# An antibody Fv against a Streptomyces DUF6406 protein

Consider a glutamine on one strand of our target, a DUF6406 domain-containing protein from a Streptomyces species. In the starting antibody Fv, a serine, a valine and a phenylalanine from two heavy-chain loops all met this one residue. Every structure and outcome here was computed, and none was confirmed by experiment.

The target: MAFEEVRVNRGVVARARNGRIGGKGSTKATADRPARVQLALIPKDGDTREVVLGEGDTFELGGDTYQVAEIKHHSTWTVTLRLVQ

The starting Fv: VH: EVQLQESGPSLVKPSQTLSLTCSVTGDSKSSISLSWIRKFPGNKLEYMGYINVFGEPGYHPSLKSRISITRDTSKNQYYLQLNSVTTEDTATYYCASFLGDVWGAGTTVTVSS VL: DIVLTQSPATLSVTPGDSVSLSCRASQSSDDNLHWYQQKSHESPRLLIKYADILHSGIPSRFSGSGSGTDFTLSINSVETEDFGMYFCQQSNNDLDTFGGGTKLEIK

Modelled complex:
Amino acid sequence: MAFEEVRVNRGVVARARNGRIGGKGSTKATADRPARVQLALIPKDGDTREVVLGEGDTFELGGDTYQVAEIKHHSTWTVTLRLVQ
Amino acid sequence: EVQLQESGPSLVKPSQTLSLTCSVTGDSKSSISLSWIRKFPGNKLEYMGYINVFGEPGYHPSLKSRISITRDTSKNQYYLQLNSVTTEDTATYYCASFLGDVWGAGTTVTVSS
Amino acid sequence: DIVLTQSPATLSVTPGDSVSLSCRASQSSDDNLHWYQQKSHESPRLLIKYADILHSGIPSRFSGSGSGTDFTLSINSVETEDFGMYFCQQSNNDLDTFGGGTKLEIK
Repeated sequence: MAFEEVRVNRGVVARARNGRIGGKGSTKATADRPARVQLALIPKDGDTREVVLGEGDTFELGGDTYQVAEIKHHSTWTVTLRLVQ
Repeated sequence: EVQLQESGPSLVKPSQTLSLTCSVTGDSKSSISLSWIRKFPGNKLEYMGYINVFGEPGYHPSLKSRISITRDTSKNQYYLQLNSVTTEDTATYYCASFLGDVWGAGTTVTVSS
Repeated sequence: DIVLTQSPATLSVTPGDSVSLSCRASQSSDDNLHWYQQKSHESPRLLIKYADILHSGIPSRFSGSGSGTDFTLSINSVETEDFGMYFCQQSNNDLDTFGGGTKLEIK
């Protein structure tokens, strides 16, 4: 069984097997709050929705469940999403 | 339902700063991503920039040197500031939500002596 | 900078006709292409997002297609309420732009 990862860079719409995922913002972690990312979830069928997620959070897209595996901040930001289950 | 309304001066002199406010009302208990768009005479649209849910702005490169987009979450208000205006900045200014599913009614700004 | 070229500039039709409006990007937009309608004295209204996804509440006679650099908005059986301006918009990190528009008018 292969694990699918989707990488979303700032301002890019990435393709996933059952939709698309766009990145619109991110914040670094603080002492009291983990890093967070704002994503657009774009299913092949149905409405696009906006979510705010931290590392370890899950979401569904087109019947698939993904987990936010990592949020990195360098000169910009990227997020790695891992298909789970 | 979220509603957006632009406000500000209808006339600004060249070289001055244009300042507009977008007030958000309705069922908005949290910050939204908000964009500013303007429509020139002649039916041309220009995307000016946005501010995301975290308060970070992004600007169209053609305006980056003179635009500022900010917000006050306690007032549920979003602000556009455009410095050093010229007559070429005469337009109808709109605020809009993420992906443009909610728009304000627009406010017309004339830049003239 | 991505330039969006819309054609035709004006399209004159009779209600009941089916029409197609073109939007061509100067470089690939990766399906980050959206369609808006604007009637006189109204704010723009989102019709199609991400090239081919119909926005909620938009009549099914509207549809979008295309990818890469060539995109089409189709209106099946134009109704009198459909006359007005149509704009395409591409979005990416720092280069959101609008096309010049197509005016759909009654013949």

Numbering is sequential along each chain, and antibody residues are labelled heavy-chain or light-chain. That glutamine was target Gln38. Each variant was built on and compared with the reference, the best design so far.

## 1. Light-chain position 53

We began with arginine in place of light-chain Ile53, a CDR-L2 residue that grazed target Arg20 and Ile42. In this variant, predicted binding was far weaker than in the reference. No reliable complex emerged, though repulsion from target Arg20 was a plausible cause.

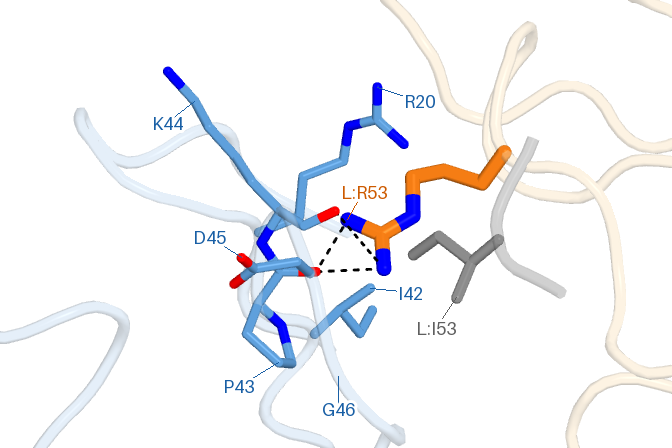
Arginine in place of light-chain Ile53 near target Arg20, Ile42 and Lys44, with the old side chain gray, the new one orange and target residues blue. Here and below, any dashes link polar atoms that lie close in one sampled model; the discussion ignores those that don't recur across predictions.

## 2. Heavy-chain position 33, light-chain position 50

Isoleucine replaced heavy-chain Ser33, which hydrogen-bonded to target Gln38 and Glu50. Alanine replaced light-chain Tyr50, which lay against target Val13 and Ile42. With both in place, modelled binding fell. The arrangement was uncertain, and losing either the serine hydroxyl or the tyrosine's bulk could have mattered.

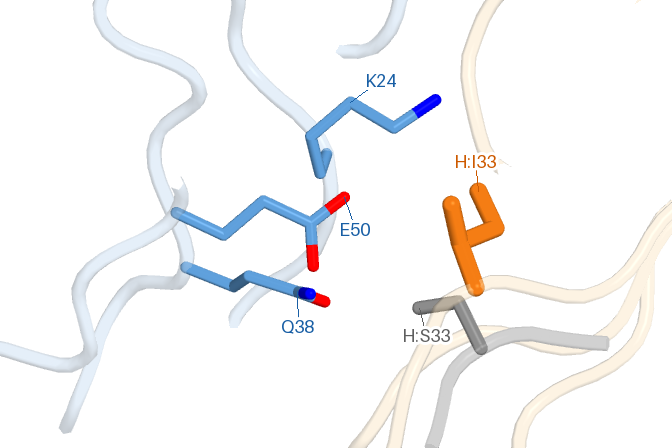
Isoleucine in place of heavy-chain Ser33, with target Lys24, Gln38 and Glu50.

## 3. Light-chain positions 49 and 56

Histidines replaced light-chain Lys49, a framework residue brushing target Thr48, and light-chain Ser56, hydrogen-bonded to target Asp47. The pair, it seemed, left predicted affinity lower. Perhaps that hydrogen bond was lost, but there was no dependable structure to check.

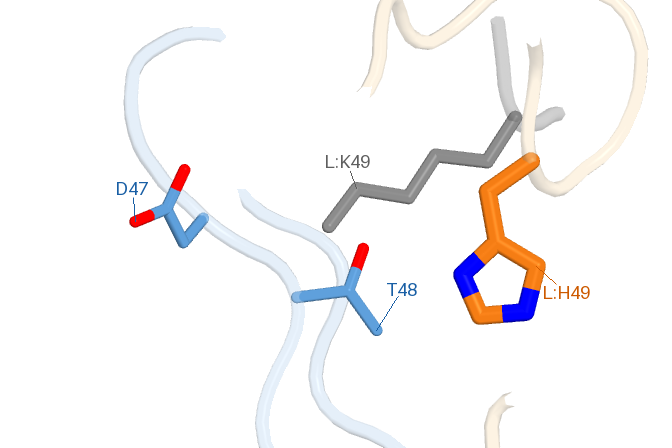
Histidine in place of light-chain Lys49, with target Asp47 and Thr48.

## 4. Heavy-chain position 56

Next came asparagine in place of heavy-chain Glu56, in CDR-H2, which only just reached target Ser26. This made for a worse predicted binder. Its placement was unresolved, and so faint an original contact did not explain the loss.

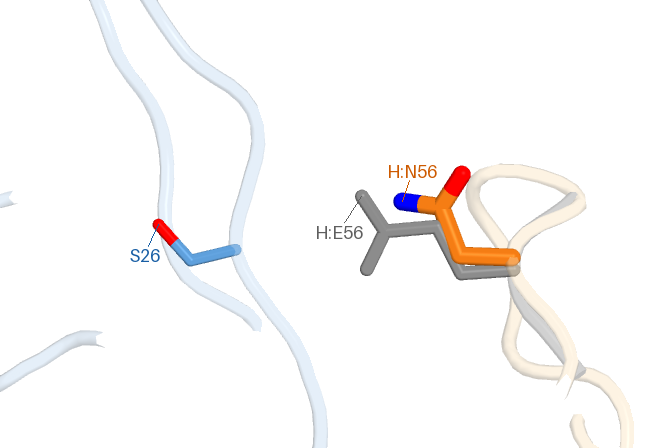
Asparagine in place of heavy-chain Glu56, with target Ser26.

## 5. Light-chain positions 32 and 53

Leucine replaced light-chain Asn32, which rested on target Val13, and histidine replaced light-chain Ile53, at the fringe of target Arg20 and Ile42. The computed effect on binding was strongly negative. No trustworthy contacts were available, and neither substitution could be singled out.

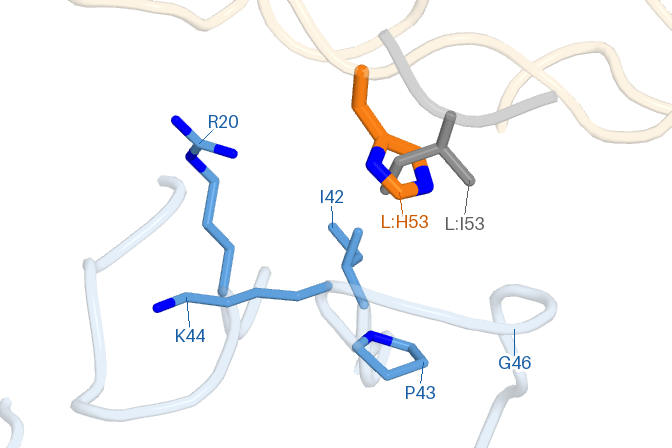
Histidine in place of light-chain Ile53, with target Arg20, Ile42 and Lys44.

## 6. Light-chain position 93

Let's talk about glycine in place of light-chain Asn93, in CDR-L3, which lay against target Gly11 and shared a backbone hydrogen bond with it. It hurt predicted binding badly, leaving no convincing complex. Glycine can make that bond too, but its flexibility may have loosened the loop.

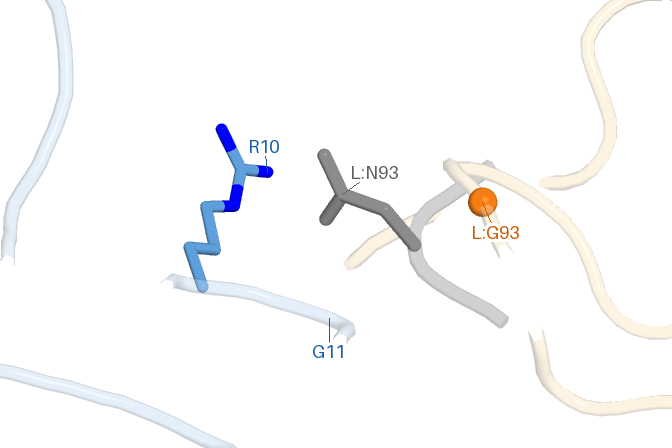
Glycine in place of light-chain Asn93, with target Arg10 and Gly11.

## 7. Light-chain position 50

Here isoleucine replaced light-chain Tyr50, which covered target Val13 and Ile42 and hydrogen-bonded through its backbone to target Arg20. In this variant, modelled binding was about as strong as in the reference, which was retained.

Isoleucine touched all three residues. Light-chain Lys49 gained contact with target Ile42, while light-chain Asp52 lost its salt bridge to target Arg20. This hydrophobic patch apparently did not require an aromatic ring.

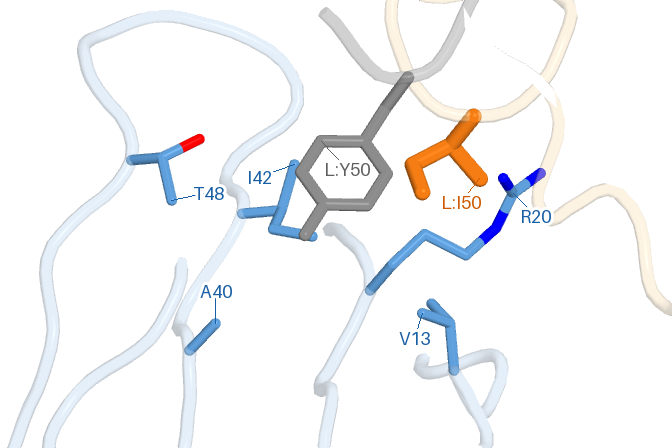
Isoleucine in place of light-chain Tyr50, with target Val13, Arg20 and Ile42.

## 8. Heavy-chain position 54

Now take tryptophan in place of heavy-chain Phe54, which nestled from CDR-H2 against target Gly25, Ser26, Thr27, Arg36, Val37, Gln38 and Val52. With tryptophan there, predicted binding fell sharply. The Fv could not be reliably placed, possibly because the double ring was too large for that surface.

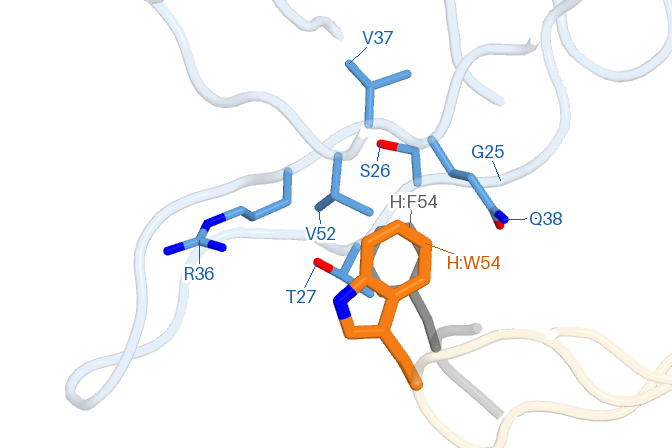
Tryptophan in place of heavy-chain Phe54, with target Gly25 to Thr27, Arg36 to Gln38, and Val52.

## 9. Heavy-chain position 99

Glutamine replaced heavy-chain Leu99, a CDR-H3 residue leaning on target Thr48. This appeared to leave computed affinity lower. The geometry was unclear, but a polar amide may have suited threonine's methyl group less well than leucine did.

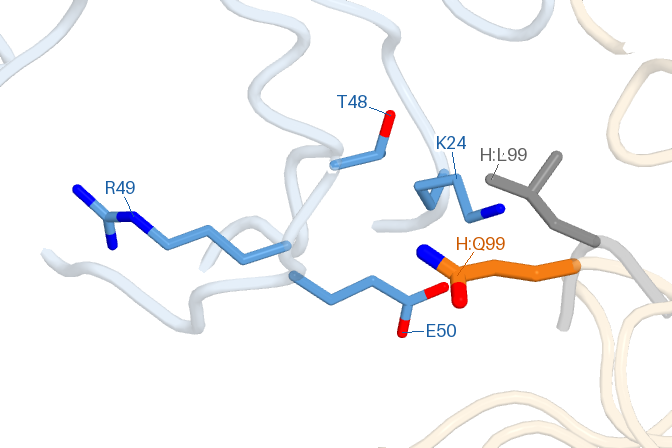
Glutamine in place of heavy-chain Leu99, with target Thr48, Arg49 and Glu50.

## 10. Heavy-chain positions 32 and 53

Histidine replaced heavy-chain Ile32, in CDR-H1, which had no lasting target contact. Alanine replaced heavy-chain Val53, which touched target Gln38 and hydrogen-bonded to it through the backbone. Together they made for a better predicted binder, which became the reference.

Histidine lay along target Glu50, Val51 and Val52, hydrogen-bonding to the glutamate, while alanine kept valine's contacts. Heavy-chain Ser33 traded its bond to target Gln38 for a backbone bond to target Glu50. Closer engagement of that strand probably helped, though neither substitution was tested alone.

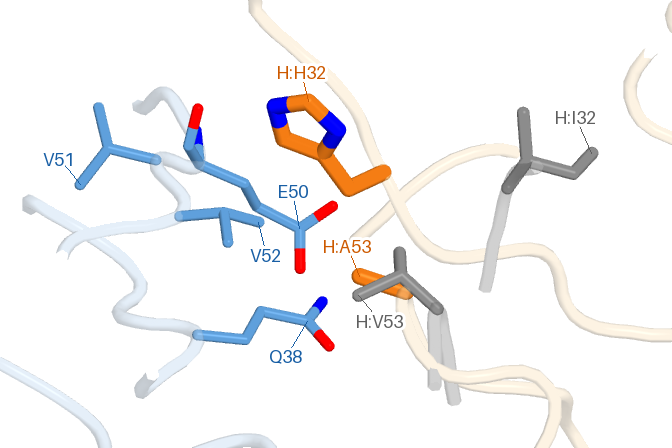
Histidine in place of heavy-chain Ile32 and alanine in place of heavy-chain Val53, with target Gln38 and Glu50 to Val52.

## 11. Heavy-chain positions 32 and 52

Lysine replaced that strand-hugging heavy-chain His32, and tyrosine replaced heavy-chain Asn52, which hydrogen-bonded to the backbone of target Lys24. The effect on modelled binding was strongly negative.

Despite its opposite charge, lysine scarcely reached target Glu50. Tyrosine kept asparagine's bond and pressed against target Lys24 and Gly25. Lost strand contacts or added bulk could have been responsible.

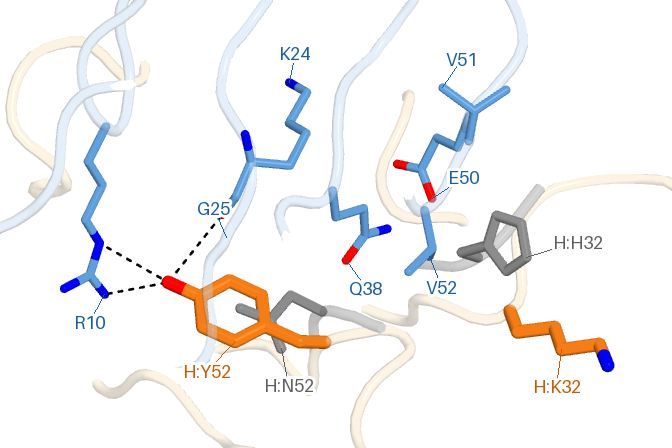
Lysine in place of heavy-chain His32 and tyrosine in place of heavy-chain Asn52, with target Lys24, Gly25 and Glu50.

## 12. Heavy-chain position 32, light-chain position 31

Let's turn to methionine in place of heavy-chain His32, the partner of target Glu50, with tyrosine in place of light-chain Asp31, salt-bridged to target Arg15 and Arg20. Predicted binding hardly changed, and the reference stayed.

Methionine merely brushed target Gln38 and Glu50, but tyrosine lay against both arginines, and heavy-chain Ser31 gained contacts with target Gln38 and Val51. These gains may have offset the losses.

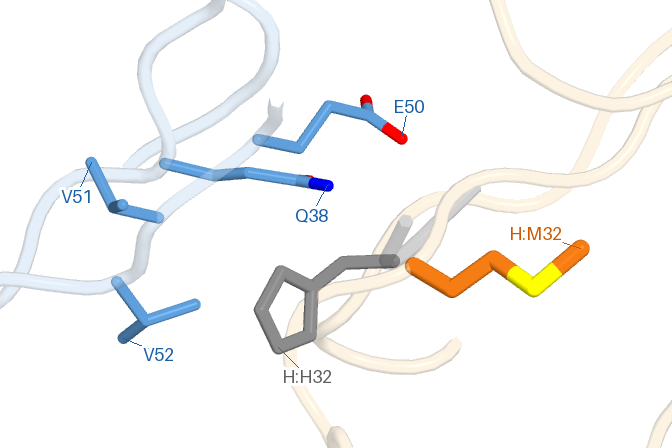
Methionine in place of heavy-chain His32, with target Gln38 and Glu50 to Val52.

## 13. Heavy-chain position 52

Serine alone replaced heavy-chain Asn52, the CDR-H2 partner of target Lys24's backbone. In this variant, computed binding was far weaker than in the reference. No credible complex resulted; serine may have been too short to make the hydrogen bond.

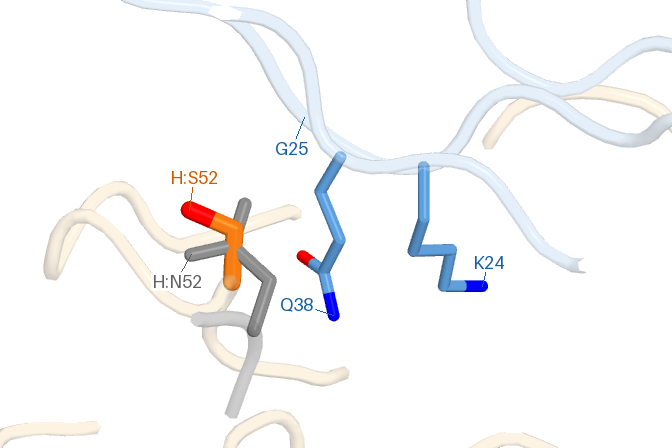
Serine in place of heavy-chain Asn52, with target Lys24, Gly25 and Gln38.

## 14. Heavy-chain positions 53 and 98

Phenylalanine replaced heavy-chain Ala53, beside target Gln38, and leucine replaced heavy-chain Phe98, which spanned target Lys24, Ala40, Thr48 and Glu50 from CDR-H3. With these in place, predicted binding fell.

The new ring reached target Val52, but leucine retained only target Lys24, and heavy-chain His32 let go of target Glu50. Thinner coverage of that glutamate was a likely cost.

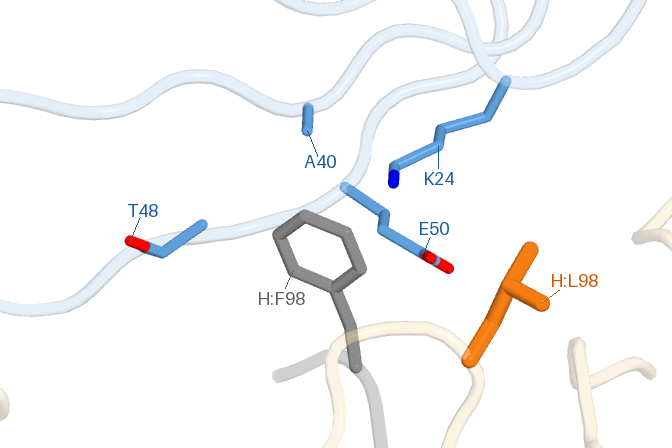
Leucine in place of heavy-chain Phe98, with target Lys24, Ala40, Thr48 and Glu50.

## 15. Heavy-chain position 53, light-chain position 31

Proline replaced heavy-chain Ala53, backbone-bonded to target Gln38, and glycine replaced light-chain Asp31, paired with target Arg15 and Arg20. This seemed to leave modelled affinity lower.

Proline, which has no backbone amide hydrogen, lost the hydrogen bond, and glycine made no steady contact. The Fv shifted, and heavy-chain His32 parted from target Glu50. Any of these losses could have contributed.

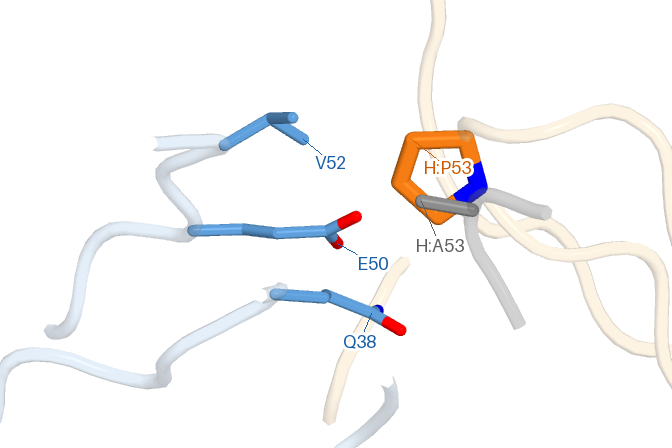
Proline in place of heavy-chain Ala53, with target Gln38, Glu50 and Val52.

## 16. Heavy-chain position 53, light-chain position 32

Serine replaced heavy-chain Ala53, against target Gln38, and tyrosine replaced light-chain Asn32, which now only skimmed target Val13. These made for a much worse predicted binder, with no well-defined placement. Crowding by tyrosine was possible, although serine's share remained unknown.

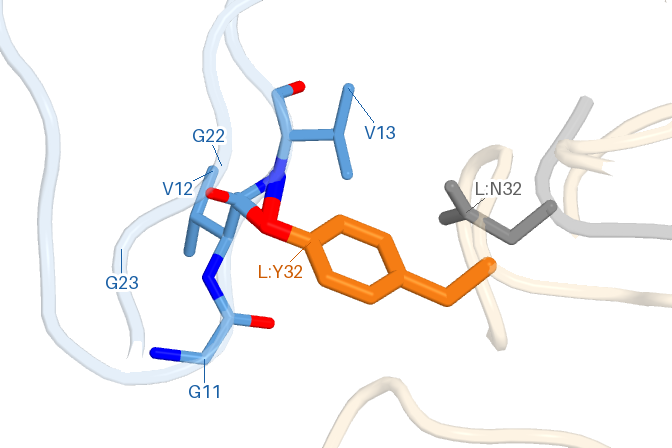
Tyrosine in place of light-chain Asn32, with target Gly11, Val13 and Gly23.

## 17. Heavy-chain position 31

Arginine replaced heavy-chain Ser31, a CDR-H1 residue in glancing contact with target Glu50. The effect on predicted binding was positive, and this became the reference.

Arginine itself still hardly touched that glutamate. Heavy-chain Ser33 regained its bond to target Gln38, light-chain Asp30 formed a salt bridge with target Arg15, and heavy-chain His32 lost its bond to target Glu50's backbone. The benefit may have been indirect, or due to longer-range charge attraction.

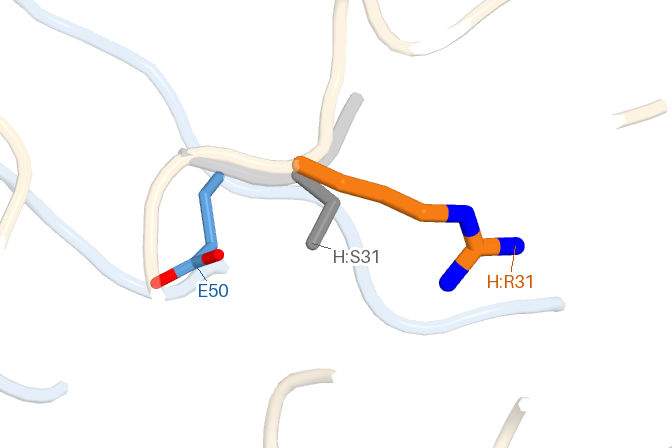
Arginine in place of heavy-chain Ser31, with target Glu50.

## What this target wants

That variant was the best overall, carrying heavy-chain Arg31, His32 and Ala53. Its predicted binding was far better than the starting design's, with moderate confidence in the interface.

The final Fv: VH: EVQLQESGPSLVKPSQTLSLTCSVTGDSKSRHSLSWIRKFPGNKLEYMGYINAFGEPGYHPSLKSRISITRDTSKNQYYLQLNSVTTEDTATYYCASFLGDVWGAGTTVTVSS VL: DIVLTQSPATLSVTPGDSVSLSCRASQSSDDNLHWYQQKSHESPRLLIKYADILHSGIPSRFSGSGSGTDFTLSINSVETEDFGMYFCQQSNNDLDTFGGGTKLEIK

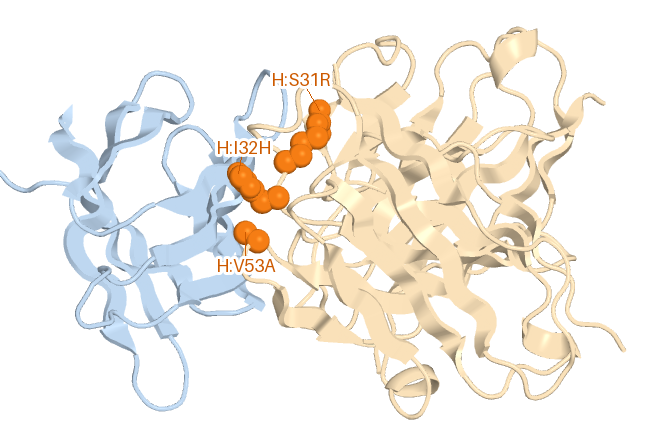
The whole final complex, with the target pale blue, the Fv pale orange and side chains differing from the start as orange spheres.

The predictions favored a heavy chain that surrounded target Gln38 and Glu50 with hydrogen bonds, from histidine at 32, serine at 33 and the backbone of a small residue at 53, with arginine nearby at 31. Histidine was not indispensable, since methionine held level in one combination. Heavy-chain Phe54 and Phe98 supplied broad aromatic packing, heavy-chain Leu99 a hydrophobic contact, and heavy-chain Asn52 an amide reaching the target backbone.

On the light chain, they favored a sizeable hydrophobic side chain at 50, aspartate or possibly tyrosine at 31 facing the target's arginines, and keeping Asn32, Ile53 and Asn93.

The single substitutions argued against tryptophan at heavy-chain 54, serine at 52, asparagine at 56 and glutamine at 99, and against arginine at light-chain 53 and glycine at 93. The warnings against proline or phenylalanine at heavy-chain 53 were less certain, because each came with a second substitution.